# Side-chain edits in a helical minibinder against PilT

A tryptophan on one helix, alongside leucine and alanine side chains, gave a distinctly hydrophobic character to this site on the bacterial protein annotated as twitching motility protein PilT. All structures and binding outcomes described here were computed, and none was measured.

Target sequence: MILLDTHTWVWWLTHPEKVSLSAQQTIKQATKEGEVGISAISCWEVAMLVAKGRLGFSVDVEAWVEKALSLGEMKLLELTPQIAIRATRLPGDFHGDPADRFLISTAMTHGIVLVTKDEAIHKYPHCRSIW

Starting binder, 81 residues: SEALRELRRRLMPSLRQAVKIYAEVGPEKGLKLLRFAIDHQAGNAVEAAPPEMKEAVRRLGREIAREVLRLFREEVERIAQ

Computed backbone of the complex, before any changes:
């Protein structure tokens, strides 16, 4: 199983040319196996970007998210109390925003790779990430 | 028109993605991804259009959807040969 960060998820569905070739191959293989994970925090991030006018859809964001999660049989990974608490206790130094900490915590708790372009996450040695 | 060319151009990466997914993962998944991208790009074009142009842009979006799906079918058929 792999975990997509929020931008990777949106780009994969709408602007695949913005996803690196390595990430595309990884997502394609995981799609074949039914092992693409999406965090509940990414649903919140998409909604926040829409609310701030940073992202726009022709349909309501809830309808968009529902349809997007149905594609490729993506698995919704819940933001459990364990994941939320571990996000405050990440080993080493990670100074990213709260959403990045939740995604890292999710990936580490599930023991899976996080697909992200974010260089700060790639420099973080305790979370496996690819791009 | 310029709007027609722009919408077609924006959908070419999704068409290429859909063909790869069709060939390597599964036919239904490739088509589903392409339809999602078509609806997304066409819907955004309508939202961006002036109110008096929205219906015309919807018609162009449906025309582009048919063209892109036809190109997808042709590409899939070529791979099967």
């Amino acid at each position: 199983m792999i975990l997509l960060d929020t931008h990777t998820w949106v780009w994969w569905l709408t602007h695949p040319e913005k996803v690196s070739l390595s990430a595309q191959q990884t997502i394609k293989q995981a799609t074949k196996e039914g092992e693409v994970g999406i965090s509940a925090i990414s649903c919140w991030e998409v909604a926040m970007l829409v609310a701030k006018g940073r992202l726009g859809f022709s349909v309501d964001v809830e309808a968009w998210v529902e349809k997007a999660l149905s594609l490729g049989e993506m698995k919704l990974l819940e933001l459990t109390p364990q994941i939320a608490i571990r996000a405050t206790r990440l080993p080493g130094d990670f100074h990213g925003d709260p959403a990045d900490r939740f995604l890292i915590s999710t990936a580490m708790t599930h023991g899976i790779v996080l697909v992200t372009k974010d260089e700060a996450i790639h420099k973080y040695p305790h979370c496996r990430s690819i791009w | 028109s310029e709007a027609l060319r722009e919408l077609r151009r924006r959908l070419m990466p999704s068409l290429r993605q859909a063909v790869k997914i069709y060939a390597e993962v599964g036919p239904e998944k490739g088509l589903k991804l392409l339809r999602f991208a078509i609806d997304h790009q066409a819907g955004n074009a309508v939202e961006a259009a002036p109110p008096e142009m929205k219906e015309a842009v919807r018609r162009l979006g449906r025309e582009i959807a048919r063209e892109v799906l036809r190109l997808f079918r042709e590409e899939v058929e070529r791979i099967a040969q």

The binder met the target through its first two helices. Each variant was made from, and compared with, the reference: the best design up to that point.

## 1. F36W

Binder F36, on helix 2, lay against target L13, W64, K67, A68 and L71. Given F36W, the model expected greatly diminished binding. Tryptophan kept these contacts except A68, and binder D39 lost its salt bridge to target K67, while binder K29 gained one to target E73. The larger ring probably fitted this hydrophobic patch less closely.

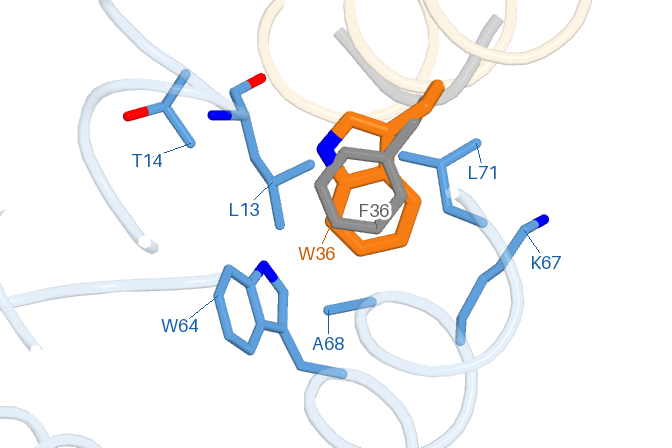
F36W near target L13, W64, A68 and L71, with the old side chain gray, the new one orange and target residues blue. Throughout, dashed lines are the polar contacts of just the one model drawn; the text counts only contacts that most of the models share.

## 2. L33F, F36L, E47Q

Binder L33 grazed target W12, L13 and L71, F36 occupied the W64 patch, and E47 had no stable contact. For this variant, predicted affinity declined sharply. No reliable binding arrangement emerged. Moving aromatic bulk from position 36 to 33 may have spoiled the fit, but no edit was isolated.

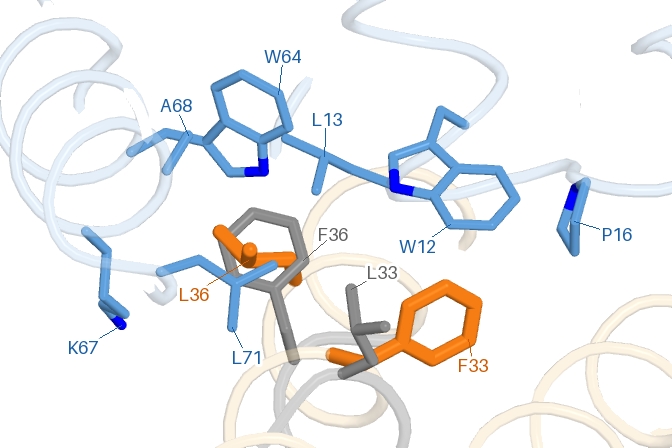
F36L and L33F near target W12, L13, W64 and L71.

## 3. V25E

Binder V25, on helix 1, rested against target K28, T31 and K32. When V25E was introduced, the computed verdict was severe impairment. Glutamate touched only K32, and binder I21 and E24 lost packing on target W12 and K28, respectively. Despite the nearby lysines, no new salt bridge formed, suggesting that this position suited nonpolar packing better than charge pairing.

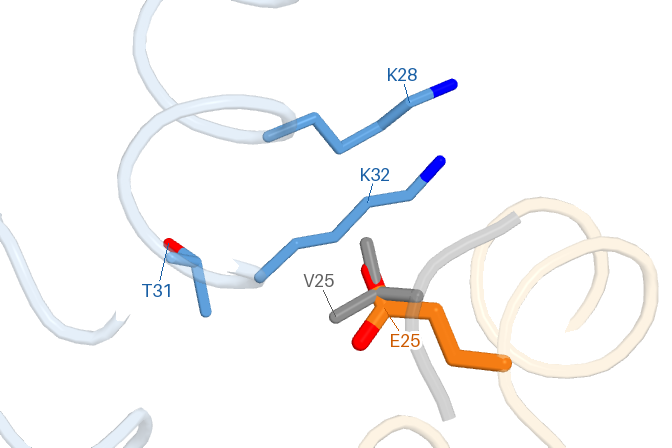
V25E near target K28, T31 and K32.

## 4. H40D

Binder H40 lay against target T14 and F57. Following H40D, the modelled complex showed impaired binding. Aspartate retained T14 but lost F57, probably because a short carboxylate could not replace a ring against an aromatic neighbor.

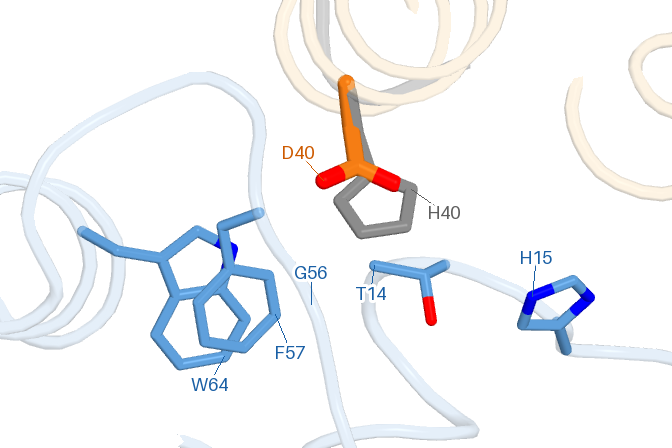
H40D near target T14, F57 and W64.

## 5. F36M

F36M replaced the binder ring lying between target L13, W64 and L71. Predicted affinity worsened greatly. The model could not place the binder with confidence. Methionine is hydrophobic but flexible, so the patch apparently needed a particular shape as well as nonpolar character.

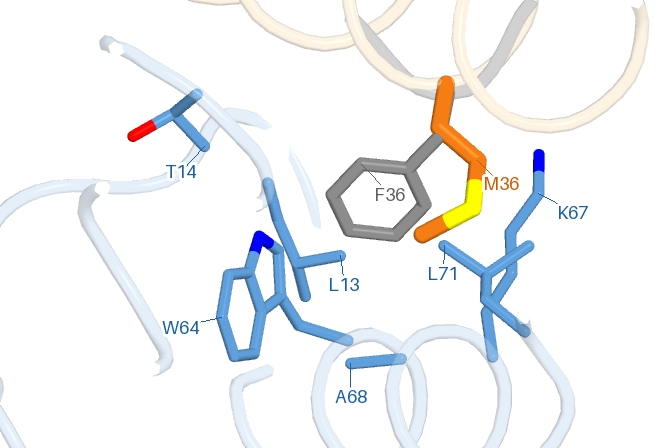
F36M, overlaid on the reference pose, near target L13, W64 and L71.

## 6. V25Q

V25Q put a neutral amide in place of the binder valine touching target K28, T31 and K32. Given this edit, the model expected much weaker binding. Glutamine touched K32 and hydrogen-bonded to the K28 backbone, while binder K29 bonded to the target T31 backbone. These bonds apparently did not repay the lost packing on K28 and T31.

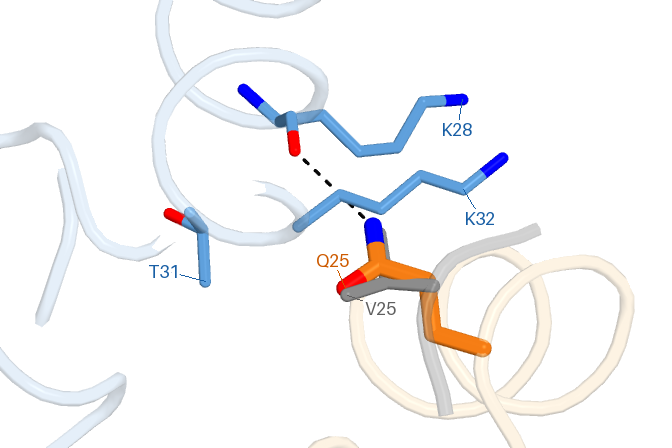
V25Q near target K28, T31 and K32.

## 7. K29P

Binder K29, early in helix 2, touched target T31. For the K29P variant, predicted affinity improved, and it became the reference. Proline lay against target E73, binder K32 reached target L71, and the salt bridge from binder D39 to target K67 disappeared. Proline is often accommodated in a helix's first turn and may have steadied this one.

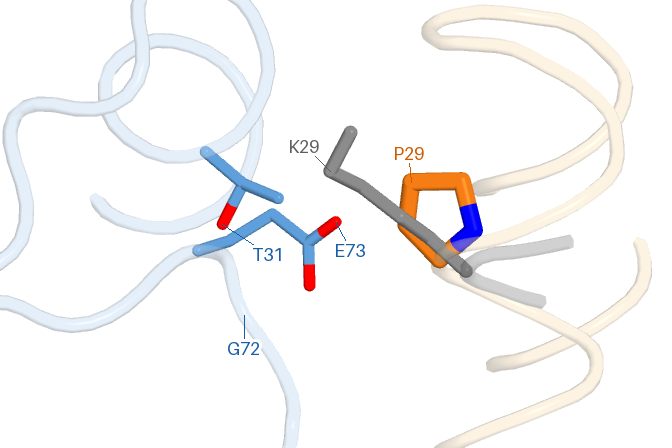
K29P near target T31, G72 and E73.

## 8. S14T, K32R, E47D

In the reference, binder S14 brushed target T14 and P16, binder K32 touched target L71, and binder E47 touched target S58. With all three edits introduced, the computed verdict was impairment. Positions 14 and 47 kept their contacts, arginine traded L71 for a salt bridge to target E73, and binder D39 again paired with target K67. Added salt bridges thus did not ensure a better prediction, although no single edit could be blamed.

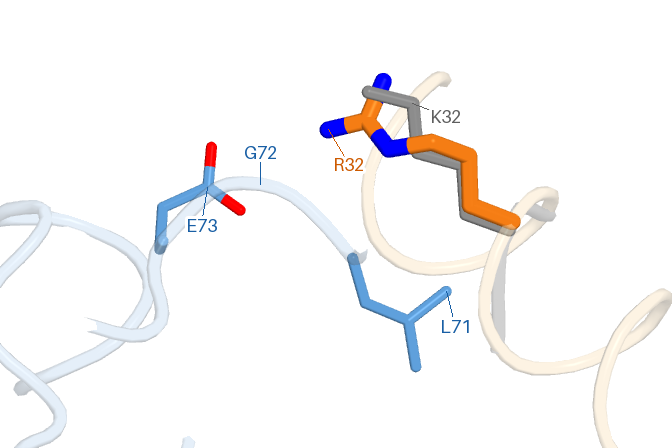
K32R near target L71, G72 and E73.

## 9. E24N, F36K, H40A

Binder E24 formed a salt bridge with target K28, F36 covered the W64 patch, and H40 touched target T14 and F57. Following these edits, modelled binding was severely impaired. No dependable pose was found. Losing a charge pair and two rings while placing lysine on a hydrophobic patch offered several possible causes.

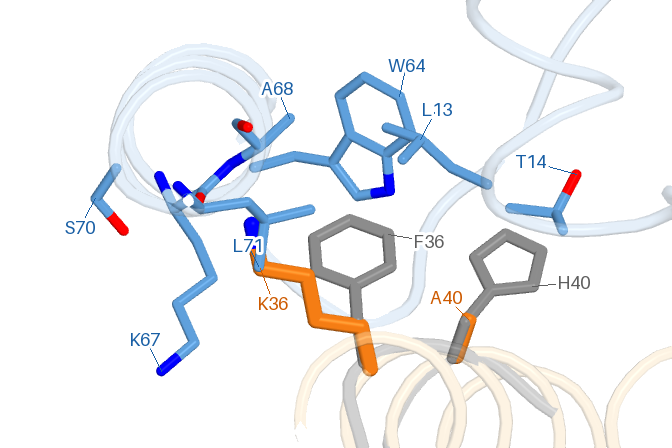
F36K and H40A, overlaid on the reference pose, near target L13, T14 and W64.

## 10. Q17K, Y22F, V25I

Binder Q17 hydrogen-bonded to the target W12 backbone and touched P16, binder Y22 had no lasting contact, and V25 met target K28, T31 and K32. Predicted affinity improved, and this variant became the reference, with K29P retained.

Binder K17 now lay against target E17, F22 against W12 and P16, and I25 against W12, K28 and T31. Binder A18 and I21 also reached target P16, and S14 hydrogen-bonded to target E17, although binder P13, K32 and L33 each gave up some contact. Broader nonpolar coverage of W12 and P16 plausibly helped, but the edits' shares were unresolved.

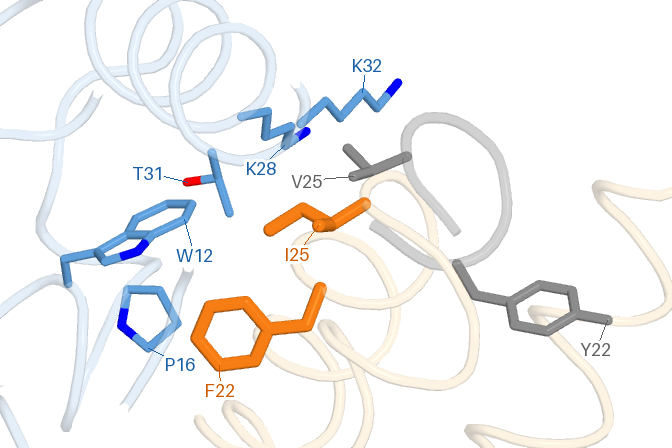
V25I and Y22F near target W12, P16, K28 and T31.

## 11. I25W

Binder I25 sat against target W12, K28 and T31. Given I25W, the model expected greatly diminished binding. It found no convincing placement, probably because the indole was too bulky for a space that had accepted valine and isoleucine.

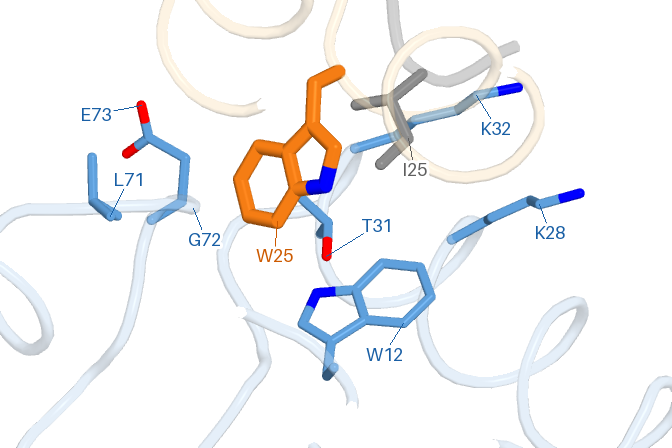
I25W, overlaid on the reference pose, near target W12, K28 and T31.

## 12. N44D

Binder N44 hydrogen-bonded to the backbone of target loop residues G56 and S58. For the N44D variant, predicted affinity held roughly steady, and the reference was kept. Aspartate, lacking the amide donor, only grazed G56, so these bonds seemed to contribute little overall.

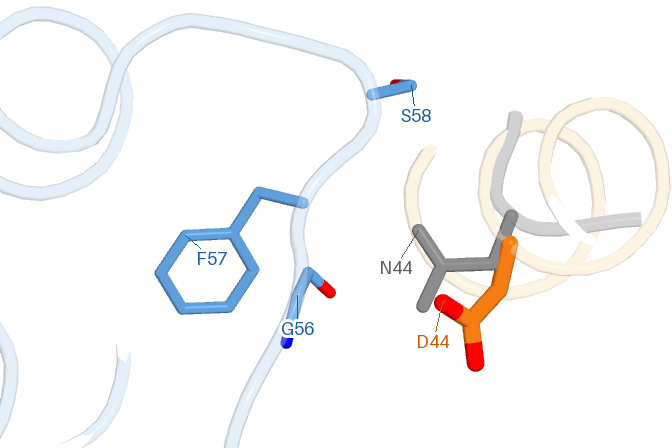
N44D near target G56, F57 and S58.

## 13. E24Q, F36L, H40Q

Binder E24 paired with target K28, F36 occupied its patch, and H40 touched target T14 and F57 while hydrogen-bonding to W64. With these edits introduced, the computed verdict was severe impairment. Binder Q24 exchanged the salt bridge for a hydrogen bond, L36 missed target W64 and L71, and Q40 bonded to the target G56 backbone instead of W64. Binder N44 and E47 also lost their loop contacts. Uncovering W64 was a plausible cause, though not an isolated one.

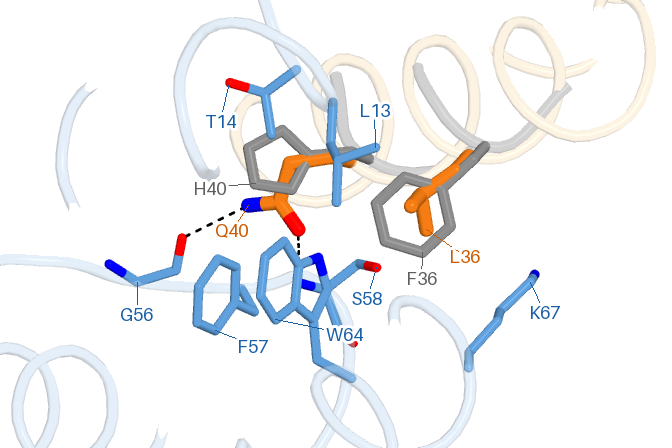
F36L and H40Q near target L13, G56, F57 and W64.

## 14. I25V

I25V shortened the binder side chain touching target W12, K28 and T31. Following this reversion, the modelled complex showed essentially unchanged binding, and isoleucine was retained. Valine made the same contacts, suggesting that either β-branched residue sufficed and that V25I was not the main source of the gain in variant 10.

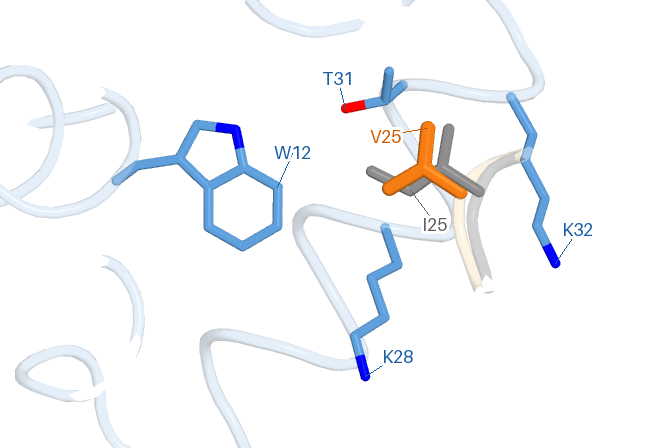
I25V near target W12, K28 and T31.

## 15. I25V, F36Y, N44D

These edits changed the binder residues facing target W12, the W64 patch and the G56–S58 loop, respectively. Predicted affinity worsened greatly. No trustworthy pose remained. Because I25V and N44D had each been tolerated alone, F36Y was the likeliest cause, perhaps by pushing a hydroxyl into nonpolar surroundings, although a combined effect was not excluded.

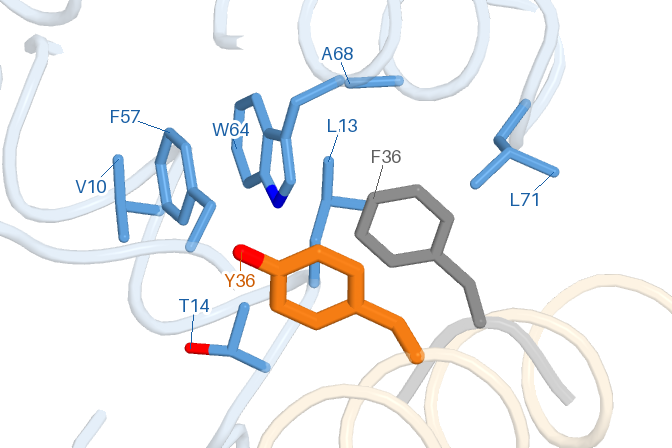
F36Y, overlaid on the reference pose, near target L13, F57, W64 and A68.

## 16. I21L, L33V, F36M

Binder I21 spanned target W12, P16, E17, Q24 and K28, L33 touched target L71, and F36 covered its patch. Given these edits, the model expected much weaker binding. The binder shifted: L21 kept only target W12 and Q24, V33 moved to L13, and several hydrogen bonds elsewhere were lost. M36 retained all of phenylalanine's partners, so touching the same residues evidently did not preserve the overall fit. The individual effects were not separated.

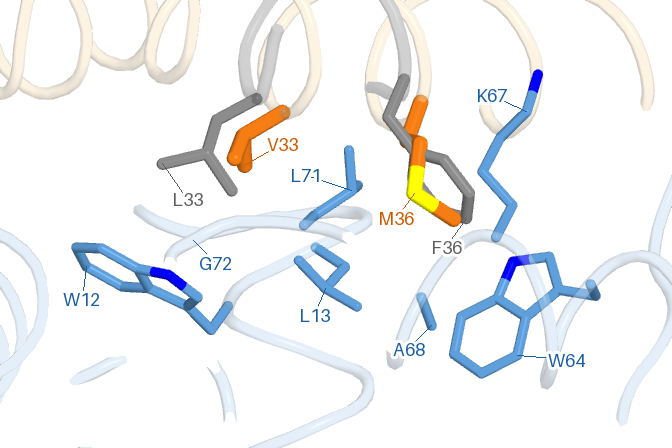
F36M and L33V near target L13, W64, A68 and L71.

## 17. S14A, F22V, L33E

Binder S14 hydrogen-bonded to target H15 and E17, F22 covered target W12 and P16, and L33 touched target L71. For this variant, predicted affinity declined sharply. The binder's placement became uncertain. The missing hydroxyl, the smaller side chain at 22 and the charge beside L71 could each have contributed.

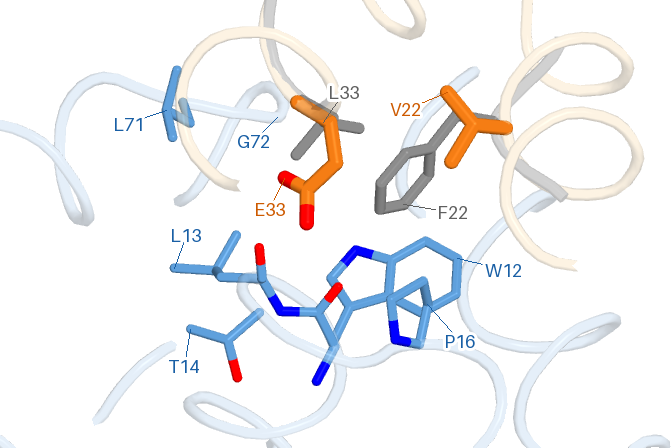
L33E and F22V, overlaid on the reference pose, near target W12, P16 and L71.

## 18. F22M

Binder F22 lay across target W12 and P16. When F22M was introduced, the computed verdict was little change, and phenylalanine stayed. Methionine kept both contacts, although binder H40 lost its hydrogen bond to target W64. Unlike position 36, this position apparently accepted a flexible hydrophobic chain in place of a ring.

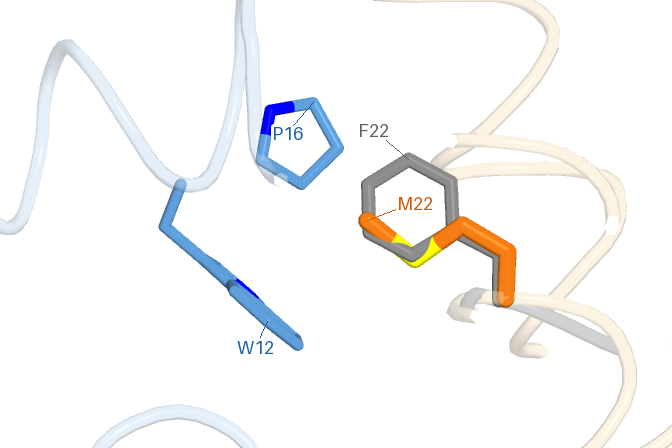
F22M near target W12 and P16.

## 19. E47N

Binder E47 touched target S58. Following E47N, modelled binding was about the same, and the edit was not carried forward. Asparagine kept the contact, suggesting that this peripheral position did not need a charge.

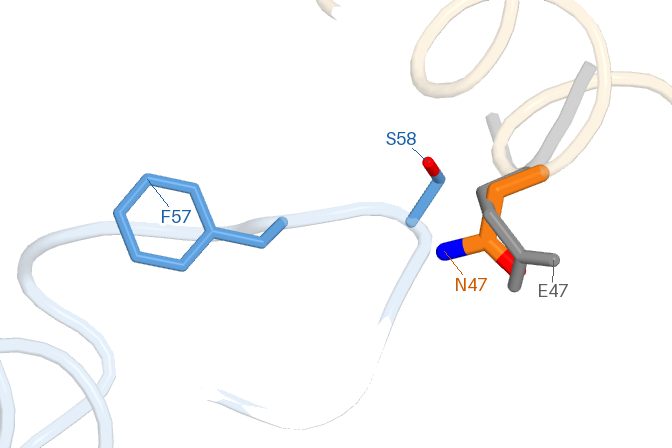
E47N near target F57 and S58.

## Final design and the target's preferences

The best design was variant 10, carrying Q17K, Y22F, V25I and K29P. Its predicted binding was far better than that of the starting binder, and its interface was modelled with confidence.

Final sequence: SEALRELRRRLMPSLRKAVKIFAEIGPEPGLKLLRFAIDHQAGNAVEAAPPEMKEAVRRLGREIAREVLRLFREEVERIAQ

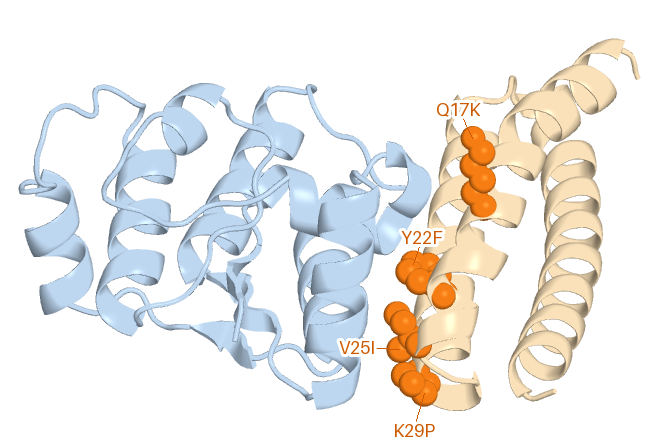
The final complex, with the target pale blue, the binder pale orange and side chains that differ from the start as orange spheres.

The predictions most clearly favored phenylalanine at binder position 36, against target L13, W64, K67, A68 and L71. Tryptophan and methionine each fared far worse, as did combinations containing leucine, tyrosine or lysine. Beside it, histidine at 40 was preferred to aspartate against target T14 and F57.

On helix 1, the predictions favored valine or isoleucine at 25 and phenylalanine or methionine at 22, which joined I21 in covering target W12 and its neighbors. Proline was preferred to lysine at 29, early in helix 2. Binder S14, K17, I21, E24 and L33 belonged to the best interface but were never edited alone, while positions 44 and 47 each tolerated a polar replacement.

The changes to avoid, according to the model, were reshaping position 36, placing glutamate, glutamine or tryptophan at 25, and trading close nonpolar packing for added salt bridges or hydrogen bonds.